# Mutating a helical minibinder against competence protein TfoX

The surface of TfoX covered by this binder is a patch of β-strands and neighboring loops, where methionine and aromatic side chains lie among charged ones. The binder, a 68-residue minibinder, was modeled with its second and third helices across that patch.

Target sequence: MASSIDTMEYIFEQLQALPGAYSRKMFGEYAFYFMDKVIGLLCDDQLFVKPTEAGKAFLGDPEYAAPYPGAKDHFLIPEDMWDDSAFLCELFRVSEPEITKPARKKPKAAK

Starting binder sequence: KKKKRRRIIRRLRRLLRARGIEIEEIEEEEIETFLEIAEIDEDEDEDEIDRAIRILLRFLRRYARRKQ

Computed backbone of the complex, before any changes:
């Protein structure tokens, strides 16, 4: 399956209060970036957010699902919350500090 | 990092071509986005790279079908 451009545009419109947020297309699905980090995914017209402790605390008792086969579980954001721009933006804001580069392998900073 | 990314792309092209899937219109940016989403560690773990390639091939097969 894939995600519609209309769904992506609707979700992204709800994220406009996030300074510098942007989206990128990935093979018919979409990724939502904040602070140059992937925070959310739109896959199969379903909205997913990367799991973080702060996001879990903000959501309370979130549902989990894998956005694509072989993926880690993500928070599945129910459609009835998509109209709540303040909620989505705050979820992105509280999640962002915990989202980092993959694991402990460090970037090549040495010369 | 760029060299490992190009190696992944080259291997992907080979695997897709072997399956009869044309990939000349696949943008490198979309592959980079996938690698960021999947949090693929580009370091030394060949098994994780192979797993990532299999997932990416599944996405790309859907993409290629849409061009028909």
């Amino acid at each position: 399956m894939a995600s519609s451009i209309d769904t992506m545009e609707y979700i992204f419109e709800q994220l406009q209060a996030l300074p510098g947020a942007y989206s990128r297309k990935m093979f018919g699905e979409y990724a939502f970036y904040f602070m140059d980090k992937v925070i959310g995914l739109l896959c199969d017209d379903q909205l997913f957010v990367k799991p973080t402790e702060a996001g879990k605390a903000f959501l309370g008792d979130p549902e989990y699902a894998a956005p694509y086969p072989g993926a880690k579980d993500h928070f599945l954001i129910p459609e009835d919350m998509w109209d709540d721009s303040a909620f989505l933006c705050e979820l992105f804001r509280v999640s962002e500090p915990e989202i980092t580069k993959p694991a402990r392998k460090k970037p090549k900073a040495a010369k | 990092k760029k060299k490992k990314r190009r190696r992944i792309i080259r291997r992907l092209r080979r695997l897709l071509r072997a399956r009869g899937i044309e990939i000349e219109e696949i943008e490198e940016e979309e592959i980079e986005t996938f690698l960021e989403i999947a949090e693929i560690d580009e370091d030394e773990d060949e098994d994780e790279i192979d797993r990532a390639i299999r997932i990416l091939l599944r996405f790309l097969r859907r993409y290629a079908r849409r061009k028909q």

All structures here were computed, and every verdict on binding is a prediction drawn from a modeled interface, not a measurement. Each variant was compared with the parent, the best design up to that point.

## F59M

The F59M variant was predicted to bind on par with the parent, which stayed in place. Phe59, in the binder's third helix, had packed against target Met26 and Tyr68. Methionine kept Met26 but lost Tyr68, suggesting that a flexible hydrophobic chain could stand in for the ring.

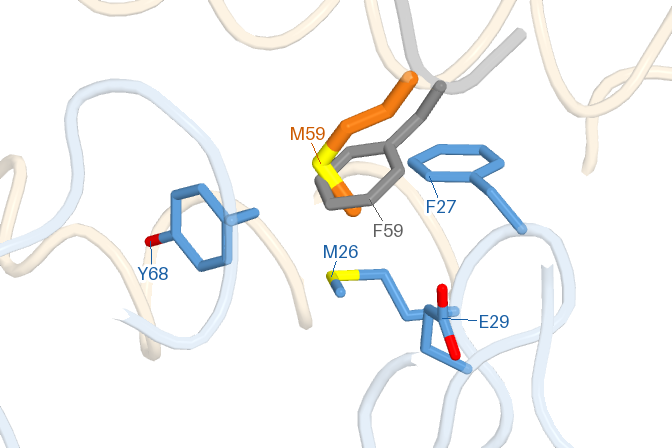
F59M near target Met26, Phe27, Glu29 and Tyr68, with the old side chain gray, the new one orange and target residues blue. Here and below, any dashes link polar atoms that lie close in one sampled model; the description keeps to bonds found in a majority of the models.

## E30W

With E30W applied, predicted binding went down, and the mutation was dropped. Glu30, in the binder's second helix, had rested against target Met26 and Phe27 and hydrogen-bonded to the Phe27 backbone. The tryptophan variant could not be placed with confidence, so its contacts were unknown.

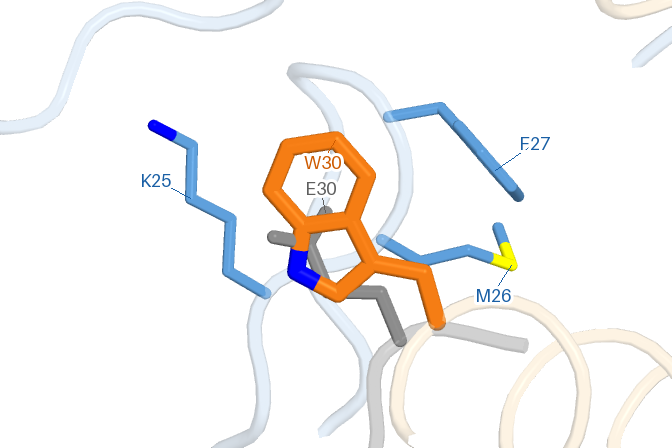
E30W beside target Lys25, Met26 and Phe27.

## E30F

For the E30F variant, the computed strength of binding shrank, and the parent was kept. Again the model found no reliable arrangement. A phenyl ring might seem a natural neighbor for target Met26 and Phe27, but it cannot reproduce glutamate's hydrogen bond to the backbone.

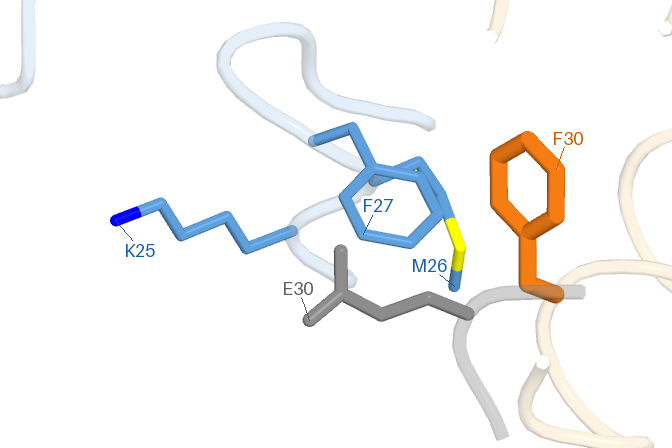
E30F with target Lys25, Met26 and Phe27.

## F59I

Checked in silico, F59I looked like a wash and was not adopted. Isoleucine held on to target Tyr68 and exchanged Met26 for Phe27. Elsewhere, binder Glu29 gained packing against target Arg24, while binder Arg58 left target Pro69. The gains and losses may simply have balanced.

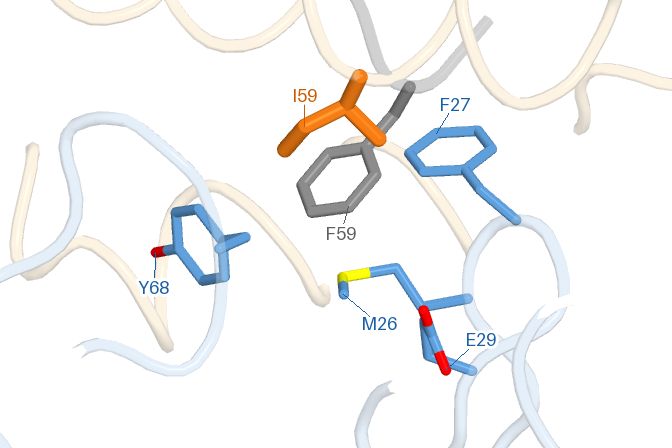
F59I among target Met26, Phe27, Glu29 and Tyr68.

## E30R

Predicted binding of the E30R variant was weaker than the parent's, so glutamate stayed. No trustworthy pose emerged. Arginine is polar, but it donates hydrogen bonds where glutamate accepts them. If binder Glu30 was accepting one from the backbone NH of target Phe27, arginine could not have taken over.

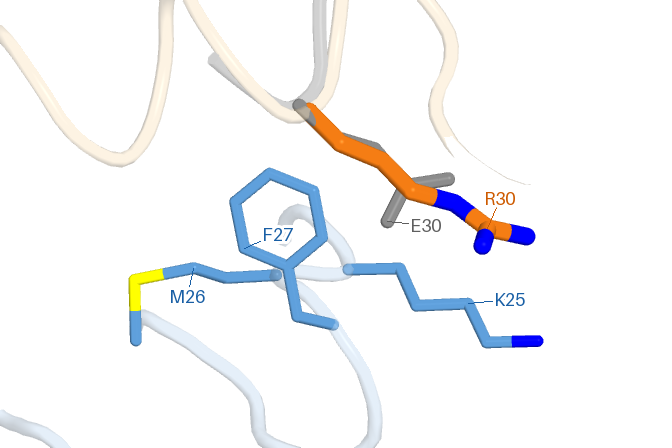
E30R next to target Lys25, Met26 and Phe27.

## E30L

Introducing E30L lowered predicted binding, and it too was discarded. Leucine is much closer to glutamate in size than the aromatic residues are, yet its placement was also uncertain. That hinted that the missing hydrogen-bond acceptor mattered more than bulk alone.

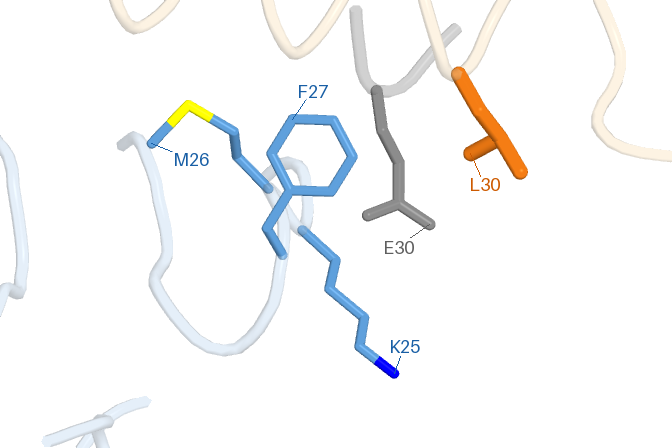
E30L near target Lys25, Met26 and Phe27, with the variant laid onto the earlier design's pose.

## R66A

Predicted binding strength persisted in the R66A variant, and the parent was unchanged. Arg66, near the end of the binder's third helix, had leaned on target Ala2, which the short alanine only grazed. This contact with the target's N-terminus apparently contributed little.

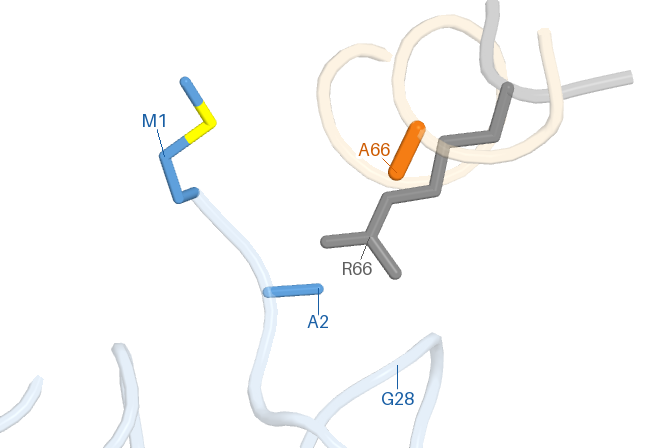
R66A with target Met1, Ala2 and Gly28.

## R62M

In the model, R62M made no clear difference, and it was set aside. Arg62, in the binder's third helix, had packed on target Met1 and hydrogen-bonded to its backbone. Methionine gave up the bond but packed against Met1 and Pro69, and binder Arg66 also reached Met1. The added packing may have offset the loss.

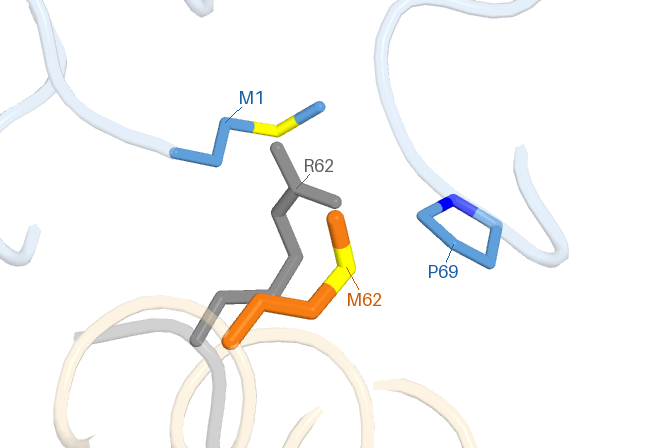
R62M near target Met1 and Pro69, with the old binder laid onto the new pose.

## F59Y

The F59Y variant was predicted to bind about as well as the parent and did not replace it. Tyrosine retained target Tyr68 and lost Met26, while packing against and hydrogen-bonding to target Glu29. Contact with target Pro69 passed from binder Arg58 to Arg62. A new hydrogen bond need not pay off, since both partners must first shed water.

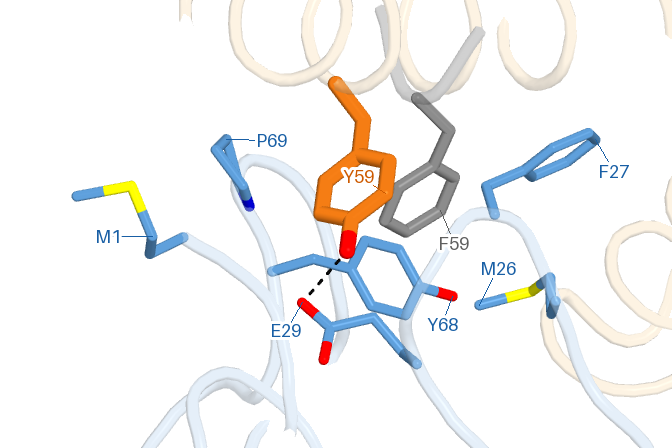
F59Y among target residues including Met26, Phe27, Glu29 and Tyr68.

## I26T

When I26T was applied, predicted binding went up, and this variant became the parent. Ile26, in the binder's second helix, had packed against target Phe27, whereas threonine made no lasting contact with the target. Binder Glu27 now met Phe27, and binder Glu29 lost its salt bridge to target Arg24. A smaller, more polar residue may have let the helix settle differently, but the contacts did not clearly explain the gain.

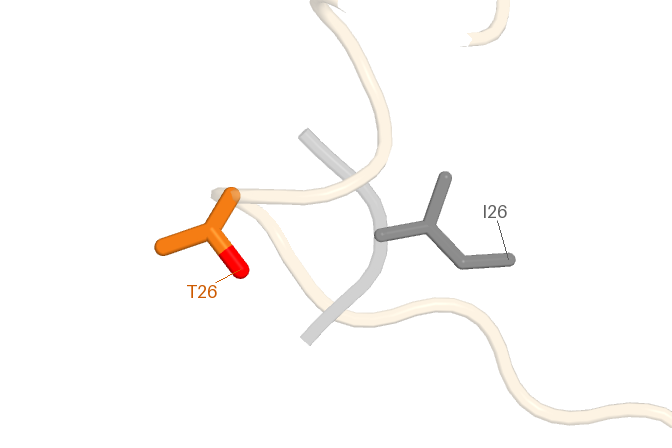
I26T, with the old binder laid onto the new pose and no target residue close enough to be drawn.

## F59Y with Thr26 in place

For F59Y on the new parent, computed binding strength held steady, so phenylalanine remained. Binder Phe59 now touched target Met26, Phe27, Glu29 and Tyr68, and tyrosine did the same, this time without a hydrogen bond. Binder Glu36 gained a backbone hydrogen bond to target Lys50, while binder Leu56 lost Phe27. The hydroxyl again seemed to add little.

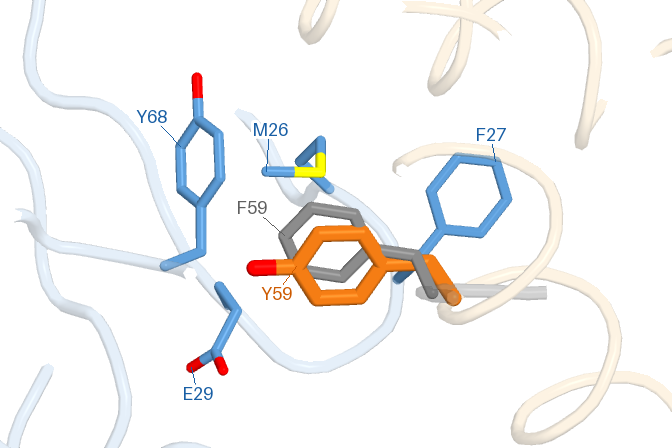
F59Y on the Thr26 parent, near target Met26, Phe27, Glu29 and Tyr68.

## I37V

Tested computationally, I37V came out even and was not kept. Ile37, in the binder's second helix, had nestled among target Met26, Ala31, Val38, Leu41 and Tyr68. Valine, one carbon smaller, reached all but Ala31, which may explain why it was tolerated. Binder Arg62 gained a hydrogen bond to the target Met1 backbone and a salt bridge to target Glu29, while binder Glu30 lost its packing on Met26.

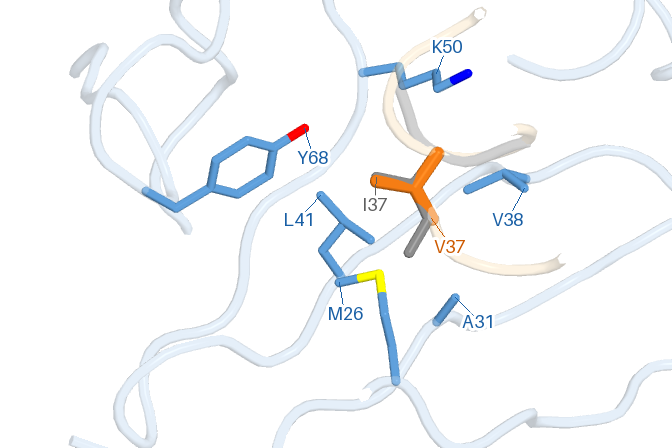
I37V with target Met26, Ala31, Val38, Leu41, Lys50 and Tyr68.

## A38E

Predicted binding of the A38E variant was far stronger than the parent's, and it became the new parent. Ala38, at the end of the binder's second helix, had scarcely reached target Tyr68. Glutamate both packed against that tyrosine and hydrogen-bonded to it, probably because it offered length and an acceptor that alanine lacked. The gain came even though binder Ile37 lost Tyr68 and binder Arg51 drew near the like-charged target Lys72.

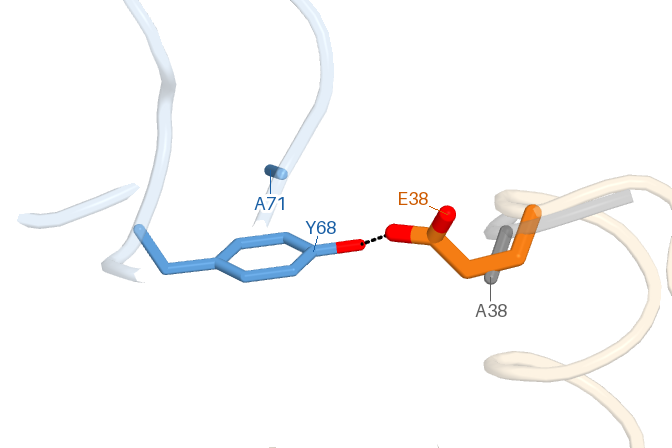
A38E beside target Tyr68 and Ala71.

## E36Y

With E36Y in the binder, predicted binding fell, and the mutation was rejected. Glu36, in the second helix, had hydrogen-bonded to target Tyr33 and packed against Tyr33 and Pro102. Tyrosine kept Pro102 and made a backbone hydrogen bond to target Lys50, but lost Tyr33 altogether. Binder Phe59 also parted from target Glu29. The ring was probably a poor substitute for a carboxylate paired with Tyr33.

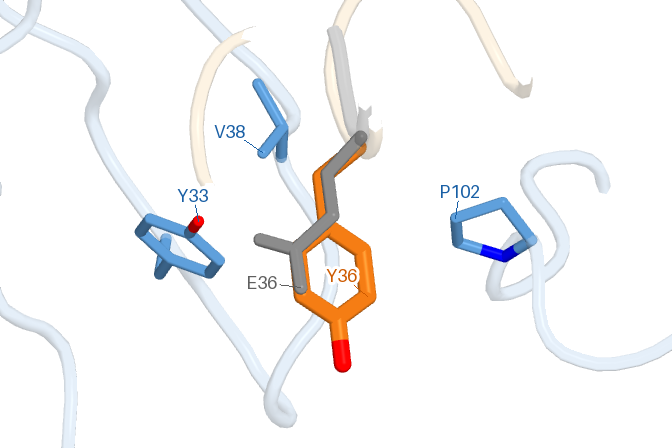
E36Y near target Tyr33, Val38 and Pro102.

## R58Q

The R58Q variant's modeled binding strength was essentially unchanged, and the parent stood. Arg58, in the binder's third helix, had rested on target Pro69. Glutamine preserved that packing and added a hydrogen bond to the proline's backbone. Neither the positive charge nor the new bond appeared decisive.

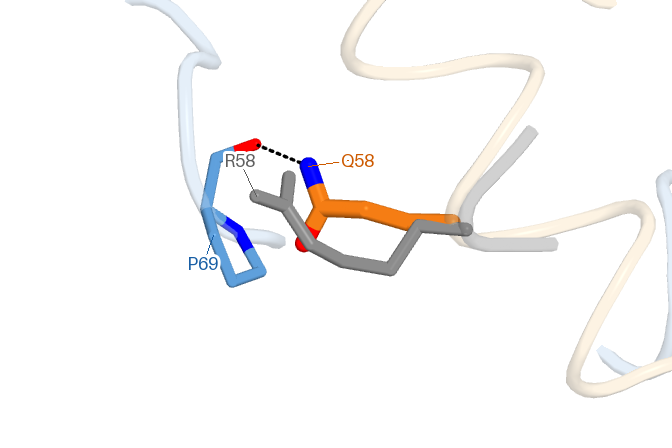
R58Q next to target Pro69.

## K1S

Checked in silico, K1S looked like an upgrade, and it was carried forward. Lys1, at the binder's N-terminus, had only brushed target Arg104, and serine had no persistent target contact. Removing a positive charge near the target's basic tail may have eased repulsion, though such a faint contact left the cause uncertain.

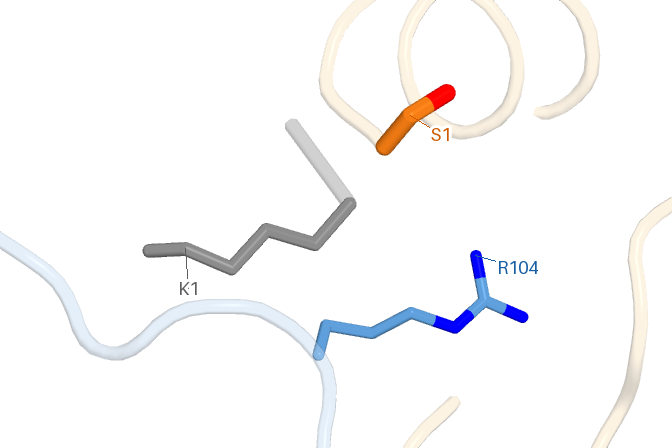
K1S with target Arg104.

## E30I

The E30I variant was predicted to bind far more weakly than the parent, which was retained. Binder Glu30 had packed on target Lys25, Met26 and Phe27 and still hydrogen-bonded to the Phe27 backbone. Isoleucine kept the packing on Met26 and Phe27 but lost Lys25 and the hydrogen bond. Binder Glu27 and Ile31 also left Phe27, although Leu56 regained it. As with the earlier replacements, losing the carboxylate was the likeliest cause.

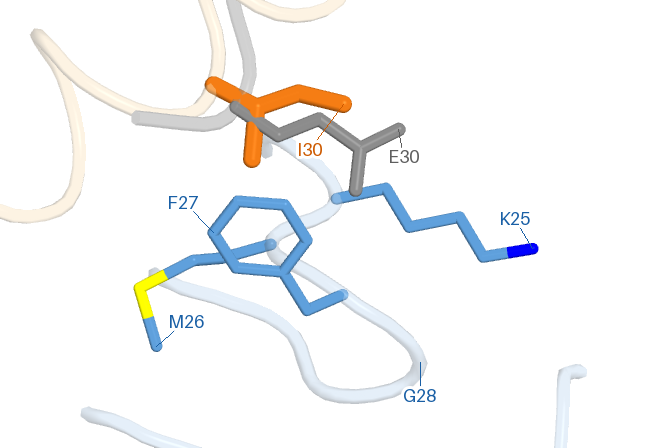
E30I beside target Lys25, Met26, Phe27 and Gly28.

## What TfoX wants from a binder

The best design was K1S/I26T/A38E. It had a confidently modeled interface and was predicted to bind far better than the starting design.

Final binder sequence: SKKKRRRIIRRLRRLLRARGIEIEETEEEEIETFLEIEEIDEDEDEDEIDRAIRILLRFLRRYARRKQ

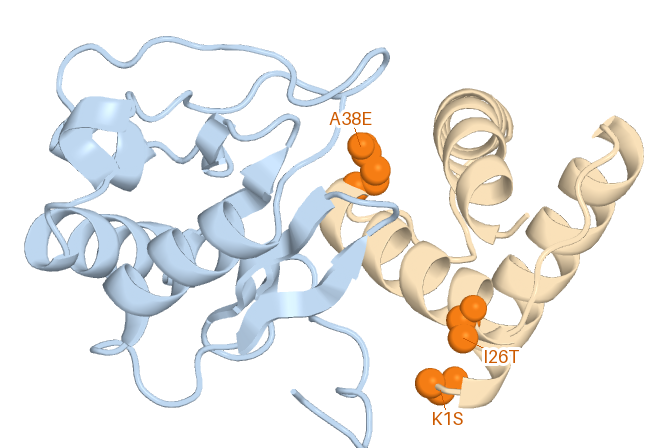
The final complex, with the target pale blue, the binder pale orange and side chains that differ from the start shown as orange spheres.

The predictions favored a hydrophobic center with well-placed acidic residues around it. Binder Phe34, Ile37, Ile55, Phe59, Leu60 and Tyr63 together covered target Met26, Phe27, Tyr68 and their neighbors. Only positions 37 and 59 in this group were varied: the first accepted valine and the second methionine, isoleucine or tyrosine, all without clear gain.

The strongest predicted preferences were for glutamates on the binder's second helix: Glu30 bonded to the target Phe27 backbone, Glu36 to target Tyr33, and Glu38 to target Tyr68. Binder Glu39 formed a salt bridge with target Lys50 but was never mutated. Small polar residues were favored at binder positions 1 and 26, for less certain reasons, while the mutations tried at 58, 62 and 66 mattered little.

Above all, the predictions argued against trading those hydrogen-bonding glutamates away. Tyrosine at binder position 36 lowered predicted binding, as did every aromatic, aliphatic or basic replacement tried at position 30, even though hydrophobic target residues lay right beside it.